# Fitting a nanobody to a DUF3768 protein

A phenylalanine projects from a helix of the DUF3768 domain-containing protein of Agrobacterium vitis, beside a loop that mixes charged and hydrophobic side chains. This surface is our target, and the binder is a nanobody. Every structure and every effect on binding described here comes from a computer model's prediction and assessment of the interface, not from measurement.

The target sequence is: METVPLPHGEAINFVNDCKRKSAKILGMELVYRRGGDLVLDNKNIVDFTMINYETRDWSSDADFLLRYLRDEGDHDALFVIVYE

The starting nanobody is: DVQLVESGGGLVNPGGSLRLSCAASGRGVSFSGMGWFRQAPGKEREFVVAINPFGSTSDAVSLEGRFTISRDNAKNTVYLQINSLRPEDTAVYYCASARIITYRVLTGEEDFDYWGQGTLVTVSS

Folding the sequences together gives this model.
């Protein structure tokens, strides 16, 4: 599942909601507006897959993403969150 | 706009130890995977050791565990501890940083997007 592109504050709310519902976050992508179009920023991708998926603490992934959004999240970007 | 600056290279005796530093700056660098590579004279650049954003590490097996990476997120600095130095460890050592944030420990040269200028380590024979 993917979200629509979310503003920074709505991305934080969505991550917190996933955490509350024990929904698995798989990653996040950054998207920018360019002349009325949405353009994916391939340079800034978060990918939580690749490790033993069944043993990972999904709450830790959500906490990491919240820290990333707080500390490094570009308020001019939109965020697409990939989840299960 | 990520910048990496290695330091700490120099001349050392065989059997000695040395710690290299890589000062990182730029957006998102504290969330990046980091690695060390080296290039000996007349050879291709080779993987030494890497760390992911979550603290997991992987090293080149051929180096027999003599090379250890560590990370100080408060200073945006990674370190390479080199123990039991041998003449064949003489090389230029490069720090590298990746854009992708992943649990995988990146070990391929092509996985890294930013590179420092390198610092020379010479082990006397």
């Amino acid at each position: 599942m993917e979200t629509v592109p979310l503003p920074h504050g709505e991305a934080i709310n969505f991550v917190n909601d996933c955490k509350r519902k024990s929904a698995k976050i798989l990653g996040m992508e950054l998207v920018y507006r360019r002349g009325g179009d949405l353009v994916l920023d391939n340079k800034n991708i978060v990918d939580f897959t690749m490790i033993n998926y069944e043993t990972r603490d999904w709450s830790s992934d959500a906490d990491f993403l919240l820290r990333y959004l707080r500390d490094e999240g570009d308020h001019d970007a939109l965020f697409v969150i990939v989840y299960e | 706009d990520v910048q990496l600056v290695e330091s700490g290279g120099g001349l050392v005796n065989p059997g000695g130890s040395l710690r290299l530093s890589c000062a990182a700056s730029g957006r998102g660098v504290s969330f990046s995977g980091m690695g060390w590579f080296r290039q000996a004279p007349g050879k291709e650049r080779e993987f030494v050791v890497a760390i992911n954003p979550f603290g997991s590490t992987s090293d080149a097996v051929s180096l027999e565990g003599r090379f250890t990476i560590s990370r100080d997120n408060a200073k945006n600095t990674v370190y390479l501890q080199i123990n039991s130095l041998r003449p064949e460890d003489t090389a230029v050592y490069y720090c590298a940083s990746a854009r992708i944030i992943t649990y995988r420990v990146l070990t391929g040269e092509e996985d890294f997007d930013y590179w420092g200028q390198g610092t020379l380590v010479t082990v006397s024979s």

Numbering is sequential along each chain and follows no antibody scheme. The target's phenylalanine, Phe64, meets all of the binder's CDR loops, through Phe31 in CDR1, Pro53 and Phe54 in CDR2, and Ile101 in CDR3. Ile101 also pairs its backbone with target Ile45 and Asp47, while binder Tyr103 lies against target Phe48, Arg56 and Asp61.

Each step makes one or more replacements in the template, meaning the best design so far, and is compared with it.

## The CDR2 and CDR3 contacts

What happens with Phe54→Tyr in CDR2 and Tyr103→Trp in CDR3? The design ranks worse. In the template, Phe54 rests on target Phe48 and Phe64, and Tyr103 hydrogen-bonds to target Asp61. The variant cannot be placed reliably, so its contacts are unknown. A hydroxyl in a hydrophobic patch or a bulkier ring could each be responsible.

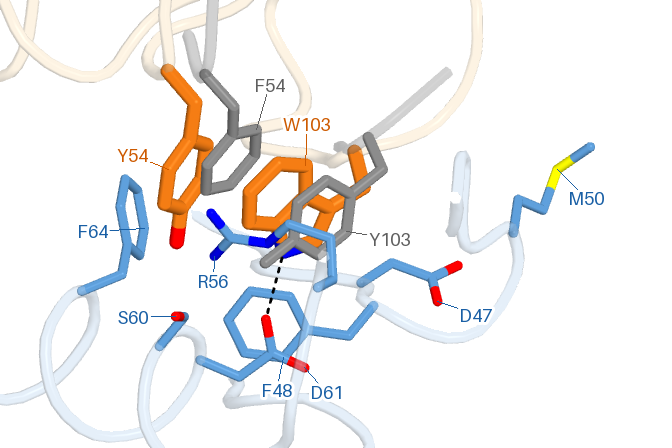
Tyr103→Trp and Phe54→Tyr near target Phe48, Arg56, Asp61 and Phe64, with old side chains gray, new ones orange and target residues blue. Here and below, any dashes link polar atoms that lie close in one sampled model; some don't hold up in repeat predictions, and the text doesn't count them.

How does the binder fare with Pro53→Asn in CDR2 and Arg99→Glu in CDR3? The modelled interaction gets weaker, and no dependable pose emerges. Pro53 normally touches target Phe64, and Arg99 lies along target Lys43. Glutamate might seem a natural partner for lysine, but any benefit is hidden in a pair that also trades a rigid, nonpolar ring for an amide.

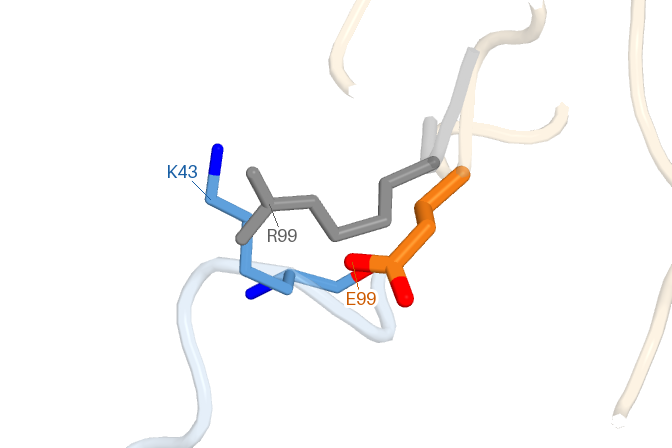
Arg99→Glu beside target Lys43.

## CDR1 and CDR3 along the helix and loop

Does Gly28→Ser in CDR1 make a difference? It brings a predicted gain, and Ser28 enters the template. Both residues make a backbone hydrogen bond to target Glu72, so the contacts do not explain the result. Serine is less flexible than glycine and may help hold the loop in shape.

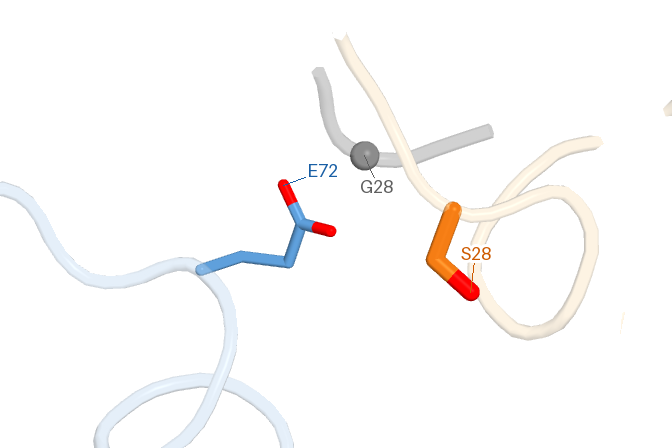
Gly28→Ser beside target Glu72.

What follows from Ser28→Thr together with Tyr103→Phe? A large predicted loss follows, with no trustworthy pose. In the current template, Ser28 bonds to target Glu72, while Tyr103 touches target Phe48 and Ile51 and hydrogen-bonds to Arg56 and Asp61. Phenylalanine lacks the hydroxyl for such bonds, a plausible cause, although threonine's branching could also disturb CDR1.

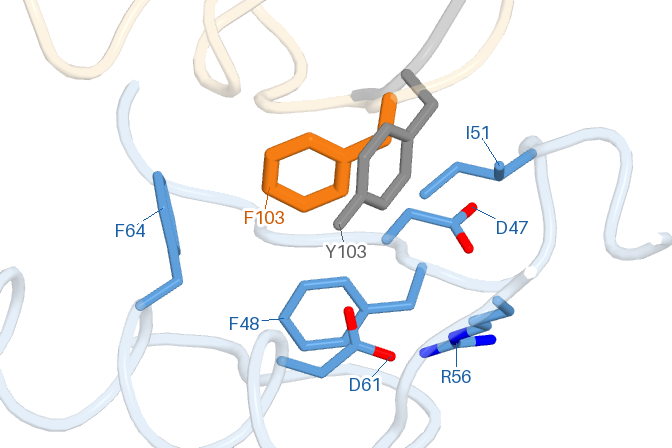
Tyr103→Phe among target Phe48, Ile51, Arg56 and Asp61.

Where do Phe54→Ile and Arg99→Lys leave the design? They are expected to reduce affinity. Lys99 keeps the contact with target Lys43, reaches Asn44 and forms a salt bridge with Asp41. Ile54, however, only grazes target Phe64 and no longer meets Phe48. The lost aromatic packing may outweigh the charge pair, since exposed salt bridges often contribute little.

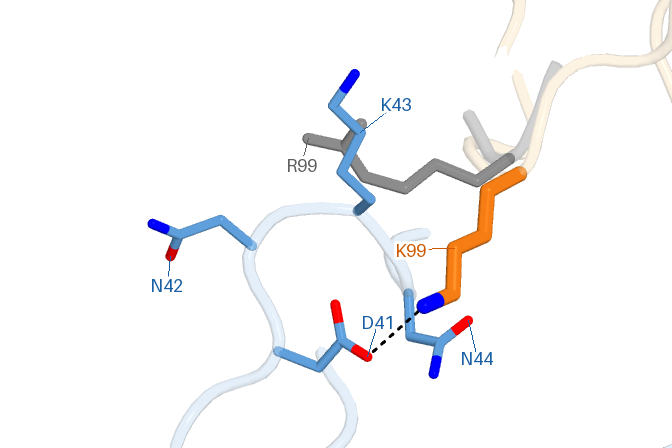
Arg99→Lys near target Asp41, Asn42, Lys43 and Asn44.

What about two leucines, Arg27→Leu in CDR1 and Tyr103→Leu in CDR3? This pair ranks far worse, and its position on the target is uncertain. Arg27 only brushes target Asn44 and Glu72, so suspicion falls mainly on position 103, where leucine cannot reproduce the hydrogen bonds to target Arg56 and Asp61. Neither replacement is tested alone.

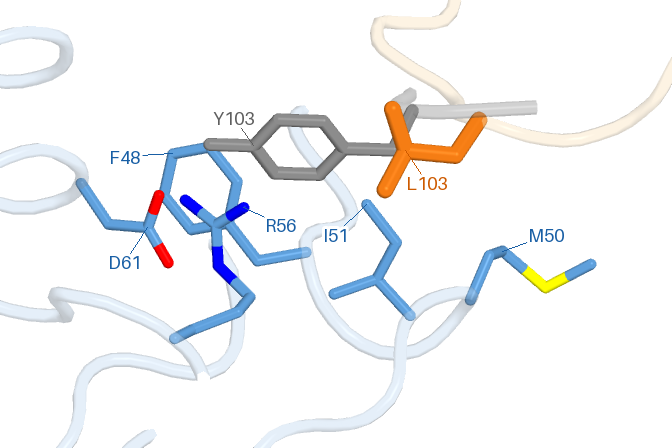
Tyr103→Leu, laid onto the earlier design's pose, near target Phe48, Ile51, Arg56 and Asp61.

How do Ser28→Val in CDR1 and Ile100→Phe in CDR3 play out? The result is a predicted loss. Phe100 sits against target Ile45, which isoleucine hardly reaches, and Val28 leans on target Glu72 without serine's backbone hydrogen bond. Added packing is evidently no guarantee of a gain, though either residue could be at fault.

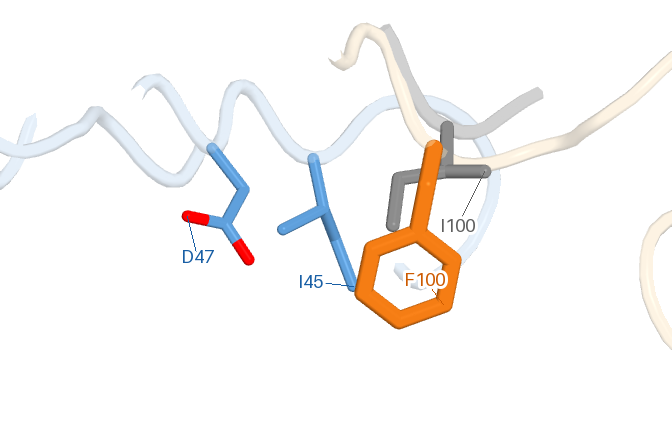
Ile100→Phe beside target Ile45 and Asp47.

## The base of CDR3 and the rim of the site

Does Phe112→Tyr, late in CDR3, change anything? The design ranks about the same, and the template keeps Phe112. Neither ring makes lasting contact with the target, so the added hydroxyl presumably finds no partner there.

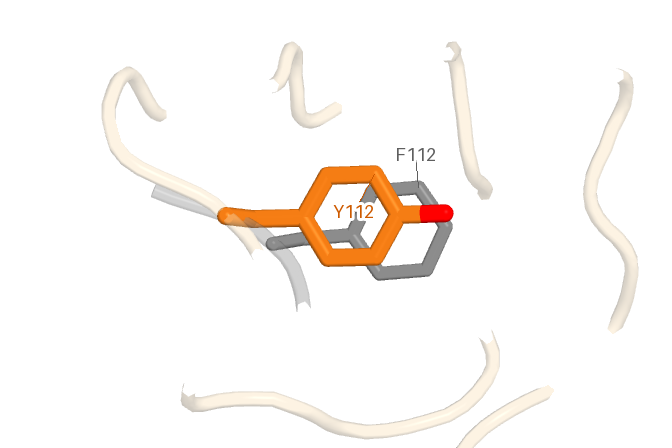
Phe112→Tyr, with no target residue close enough to draw.

What comes of Arg27→Lys in CDR1 with Tyr114→Phe at the end of CDR3? The modelled interaction gets stronger, and both are carried forward. Where arginine makes only glancing contact, Lys27 hydrogen-bonds to target Asn44 and the backbone of Lys43. Phe114 settles against that same lysine, whose long carbon chain can suit a nonpolar ring, whereas Tyr114 has no stable contact. Either replacement may supply the gain.

Other binder residues adjust too. Framework Val2 meets target Lys43, and Arg99 pairs its backbone with target Ile45. Ser28 trades its bond to target Glu72 for packing, and Phe54 leaves target Phe48.

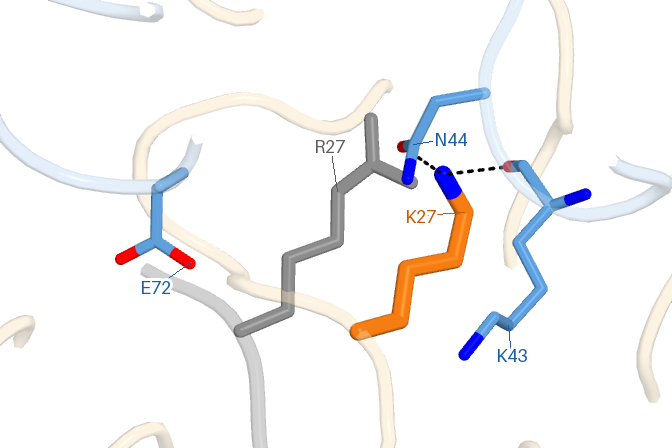
Arg27→Lys near target Lys43, Asn44 and Glu72.

## The middle of CDR3

What does Tyr103→Thr do on its own? It ranks worse. Threonine touches and hydrogen-bonds to target Arg56, but gives up tyrosine's bond to Asp61 and its packing against Phe48 and Ile51. Binder Ile101 also loses packing with target Ile45. A hydroxyl alone seems insufficient here, probably because the side chain must also reach across the pocket.

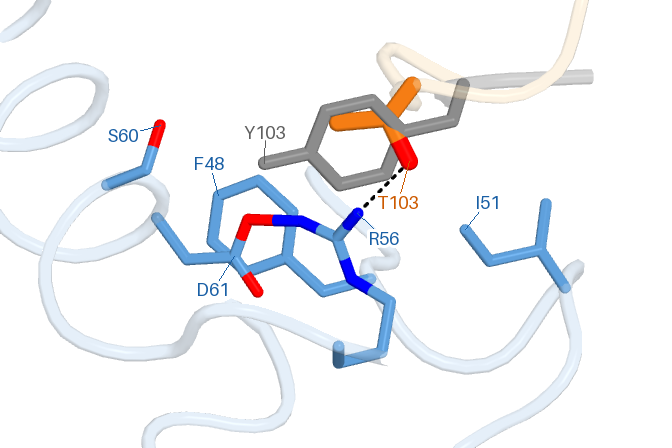
Tyr103→Thr among target Phe48, Ile51, Arg56 and Asp61.

How does the template respond to Arg104→Gly with Phe112→Tyr? The modelled interaction weakens. Arginine's light touch on target Met50 and Ile51 disappears, as does binder Ile101's packing on target Ile45, while position 112 stays out of contact. Since Phe112→Tyr is neutral in its earlier step, glycine is the likelier cause, perhaps by loosening CDR3.

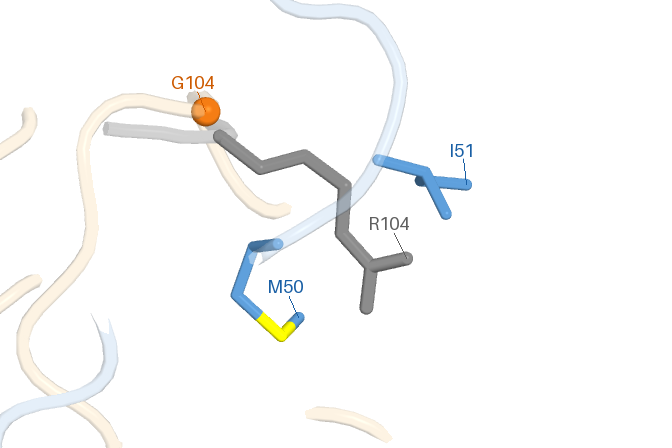
Arg104→Gly beside target Met50 and Ile51.

## The far end of CDR1

What is the effect of Gly33→Asn? It is expected to reduce affinity. Neither residue holds a contact with the target, so the contacts offer no explanation. An indirect effect on loop shape is possible.

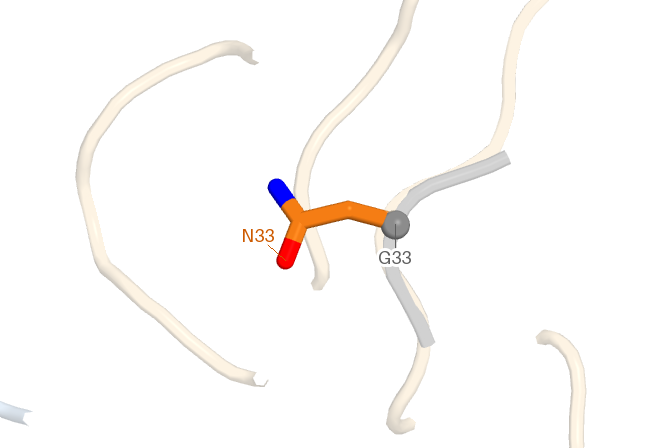
Gly33→Asn, with no target residue near enough to show.

And how does Phe31→Ile fare? The predicted loss is large. Phenylalanine spreads across the target helix, touching Phe64, Arg67, Tyr68, Asp71 and Glu72, whereas isoleucine misses Arg67 and Asp71. In CDR3, Ile101 loses packing with target Ile45, and Thr102 with target Met50. This single replacement suggests that the helix favors a broad, flat ring over a smaller, branched hydrophobic group.

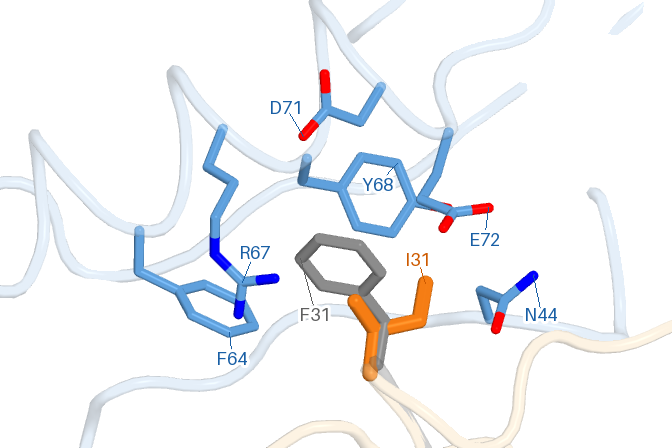
Phe31→Ile against target Phe64, Arg67, Tyr68, Asp71 and Glu72.

## CDR3 and its neighboring loops

What happens when Tyr103→His accompanies Phe112→Tyr? The design ranks better, and both join the template. His103 keeps the packing on target Phe48, Ile51 and Arg56 and hydrogen-bonds to both Arg56 and Asp61, where the outgoing template's tyrosine bonds only to Asp61. Histidine's compact ring can donate and accept hydrogen bonds, which may suit this charged pair. Tyr112 remains out of contact, making histidine the likelier source of the gain.

Nearby, binder Arg99 gains packing with target Asn44, and binder Ile100 with target Asp47. Binder Ile101 again loses packing on target Ile45, so that contact is a poor guide to the outcome.

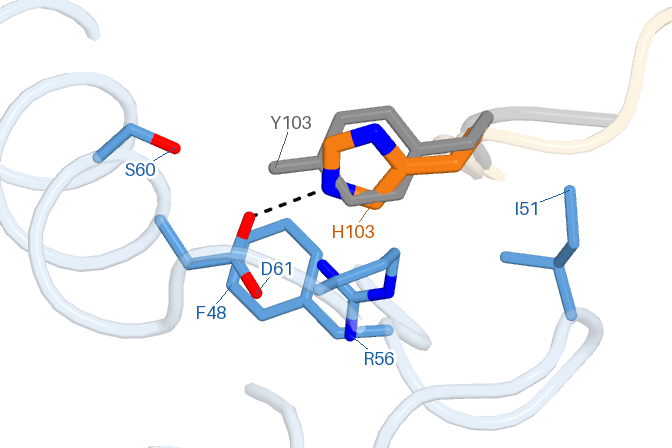
Tyr103→His among target Phe48, Ile51, Arg56 and Asp61.

Where do Lys27→Arg, Pro53→Gly and His103→Pro lead, with one replacement in each CDR? The modelled interaction gets much weaker. Arg27 preserves lysine's hydrogen bonds, but Gly53 scarcely reaches target Phe64. Pro103 retains histidine's packing partners while losing the bonds to target Arg56 and Asp61, and binder residues 99 to 101 shed some packing on target Asn44 and Asp47. The lost bonds fit the pattern at position 103, though glycine may share the blame.

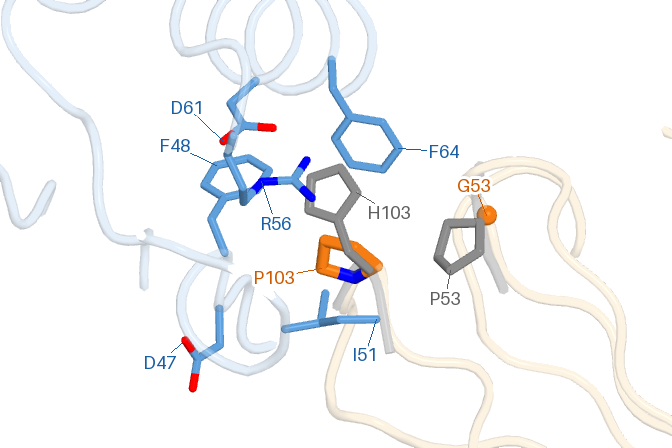
His103→Pro and Pro53→Gly near target Phe48, Arg56, Asp61 and Phe64.

What do Pro53→Ala and Ile100→Pro do together? They rank far worse. Ala53 still rests on target Phe64, but Pro100 keeps only a faint touch on target Ile45, where isoleucine covers Ile45, Asp47 and Met50. Proline also restricts the backbone, which may distort the stretch of CDR3 that pairs with the target loop.

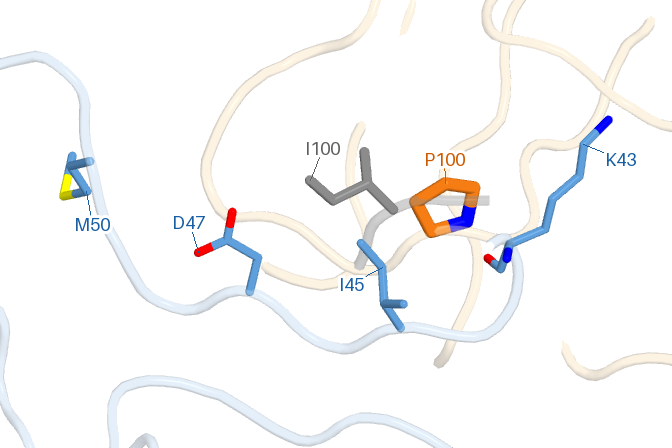
Ile100→Pro near target Ile45, Asp47 and Met50.

How does Gly33→Asn in CDR1 fare alongside Ala98→Ser and Gly108→Ser in CDR3? The trio is expected to enhance affinity, and all three are kept. Positions 33 and 108 have no lasting target contact before or after, and position 98 only skims target Lys43 either way. Binder Arg104 gains packing on target Ile51, while packing is lost between Arg99 and target Asn44, Ile100 and target Asp47, and Ile101 and target Tyr68.

These shifts do not clearly explain the gain. Gly33→Asn alone ranks worse in an earlier template, so either its effect depends on context or the serines outweigh it.

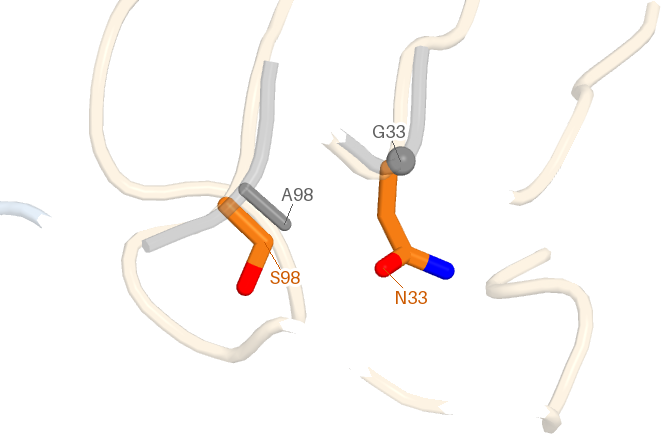
Ala98→Ser and Gly33→Asn, with no target residue close enough to draw.

What results from Thr102→Leu and Phe114→Glu, both in CDR3? There is a large predicted loss, and the variant finds no reliable pose. In the template, Thr102 touches target Met50 and Phe114 touches target Lys43. Leucine may crowd its neighbors, or glutamate's charge may be a poor substitute for a ring against the lysine.

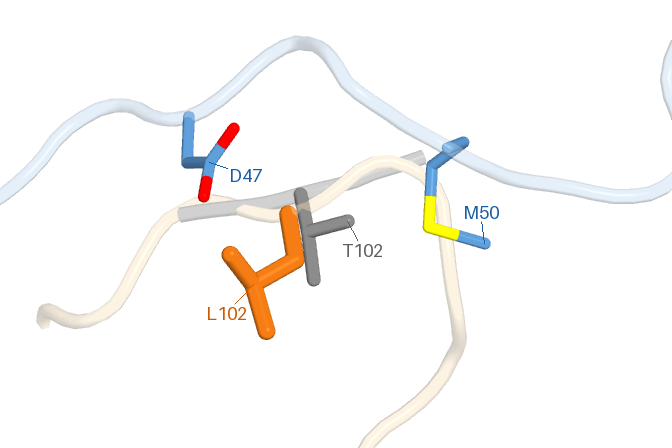
Thr102→Leu beside target Asp47 and Met50.

## The whole interface

The best design overall carries Arg27→Lys, Gly28→Ser, Gly33→Asn, Ala98→Ser, Tyr103→His, Gly108→Ser, Phe112→Tyr and Tyr114→Phe. It ranks far better than the starting nanobody, and its interface is predicted with confidence.

Its sequence is: DVQLVESGGGLVNPGGSLRLSCAASGKSVSFSNMGWFRQAPGKEREFVVAINPFGSTSDAVSLEGRFTISRDNAKNTVYLQINSLRPEDTAVYYCASSRIITHRVLTSEEDYDFWGQGTLVTVSS

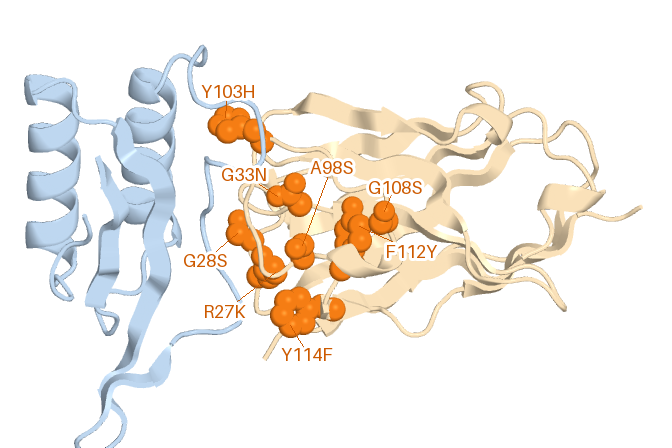
The final complex, with the target pale blue, the binder pale orange and the side chains that differ from the start as orange spheres.

On the target helix, the predictions favor an aromatic ring at binder position 31, with Pro53 and Phe54 helping to cover target Phe64. Along the target loop, they favor a CDR3 whose Arg99 and Ile101 pair with the target's backbone, with isoleucine between them and Thr102 and Arg104 resting on target Met50. Binder position 103 does best with a polar ring that packs against target Phe48 and Ile51 while bonding to Arg56 and Asp61, with histidine apparently ahead of tyrosine. At the rim, the favored binder has a small serine at 28, and combines hydrogen bonds from Lys27 with packing from Phe114 around target Lys43.

The same predictions argue against isoleucine at binder position 31 and threonine at 103. With less certainty, because the replacements come in groups, they also disfavor nonpolar or oversized residues at 103, proline at 100, glycine at 53 or 104, and glutamate at 99 or 114, however inviting the target's nearby lysine looks.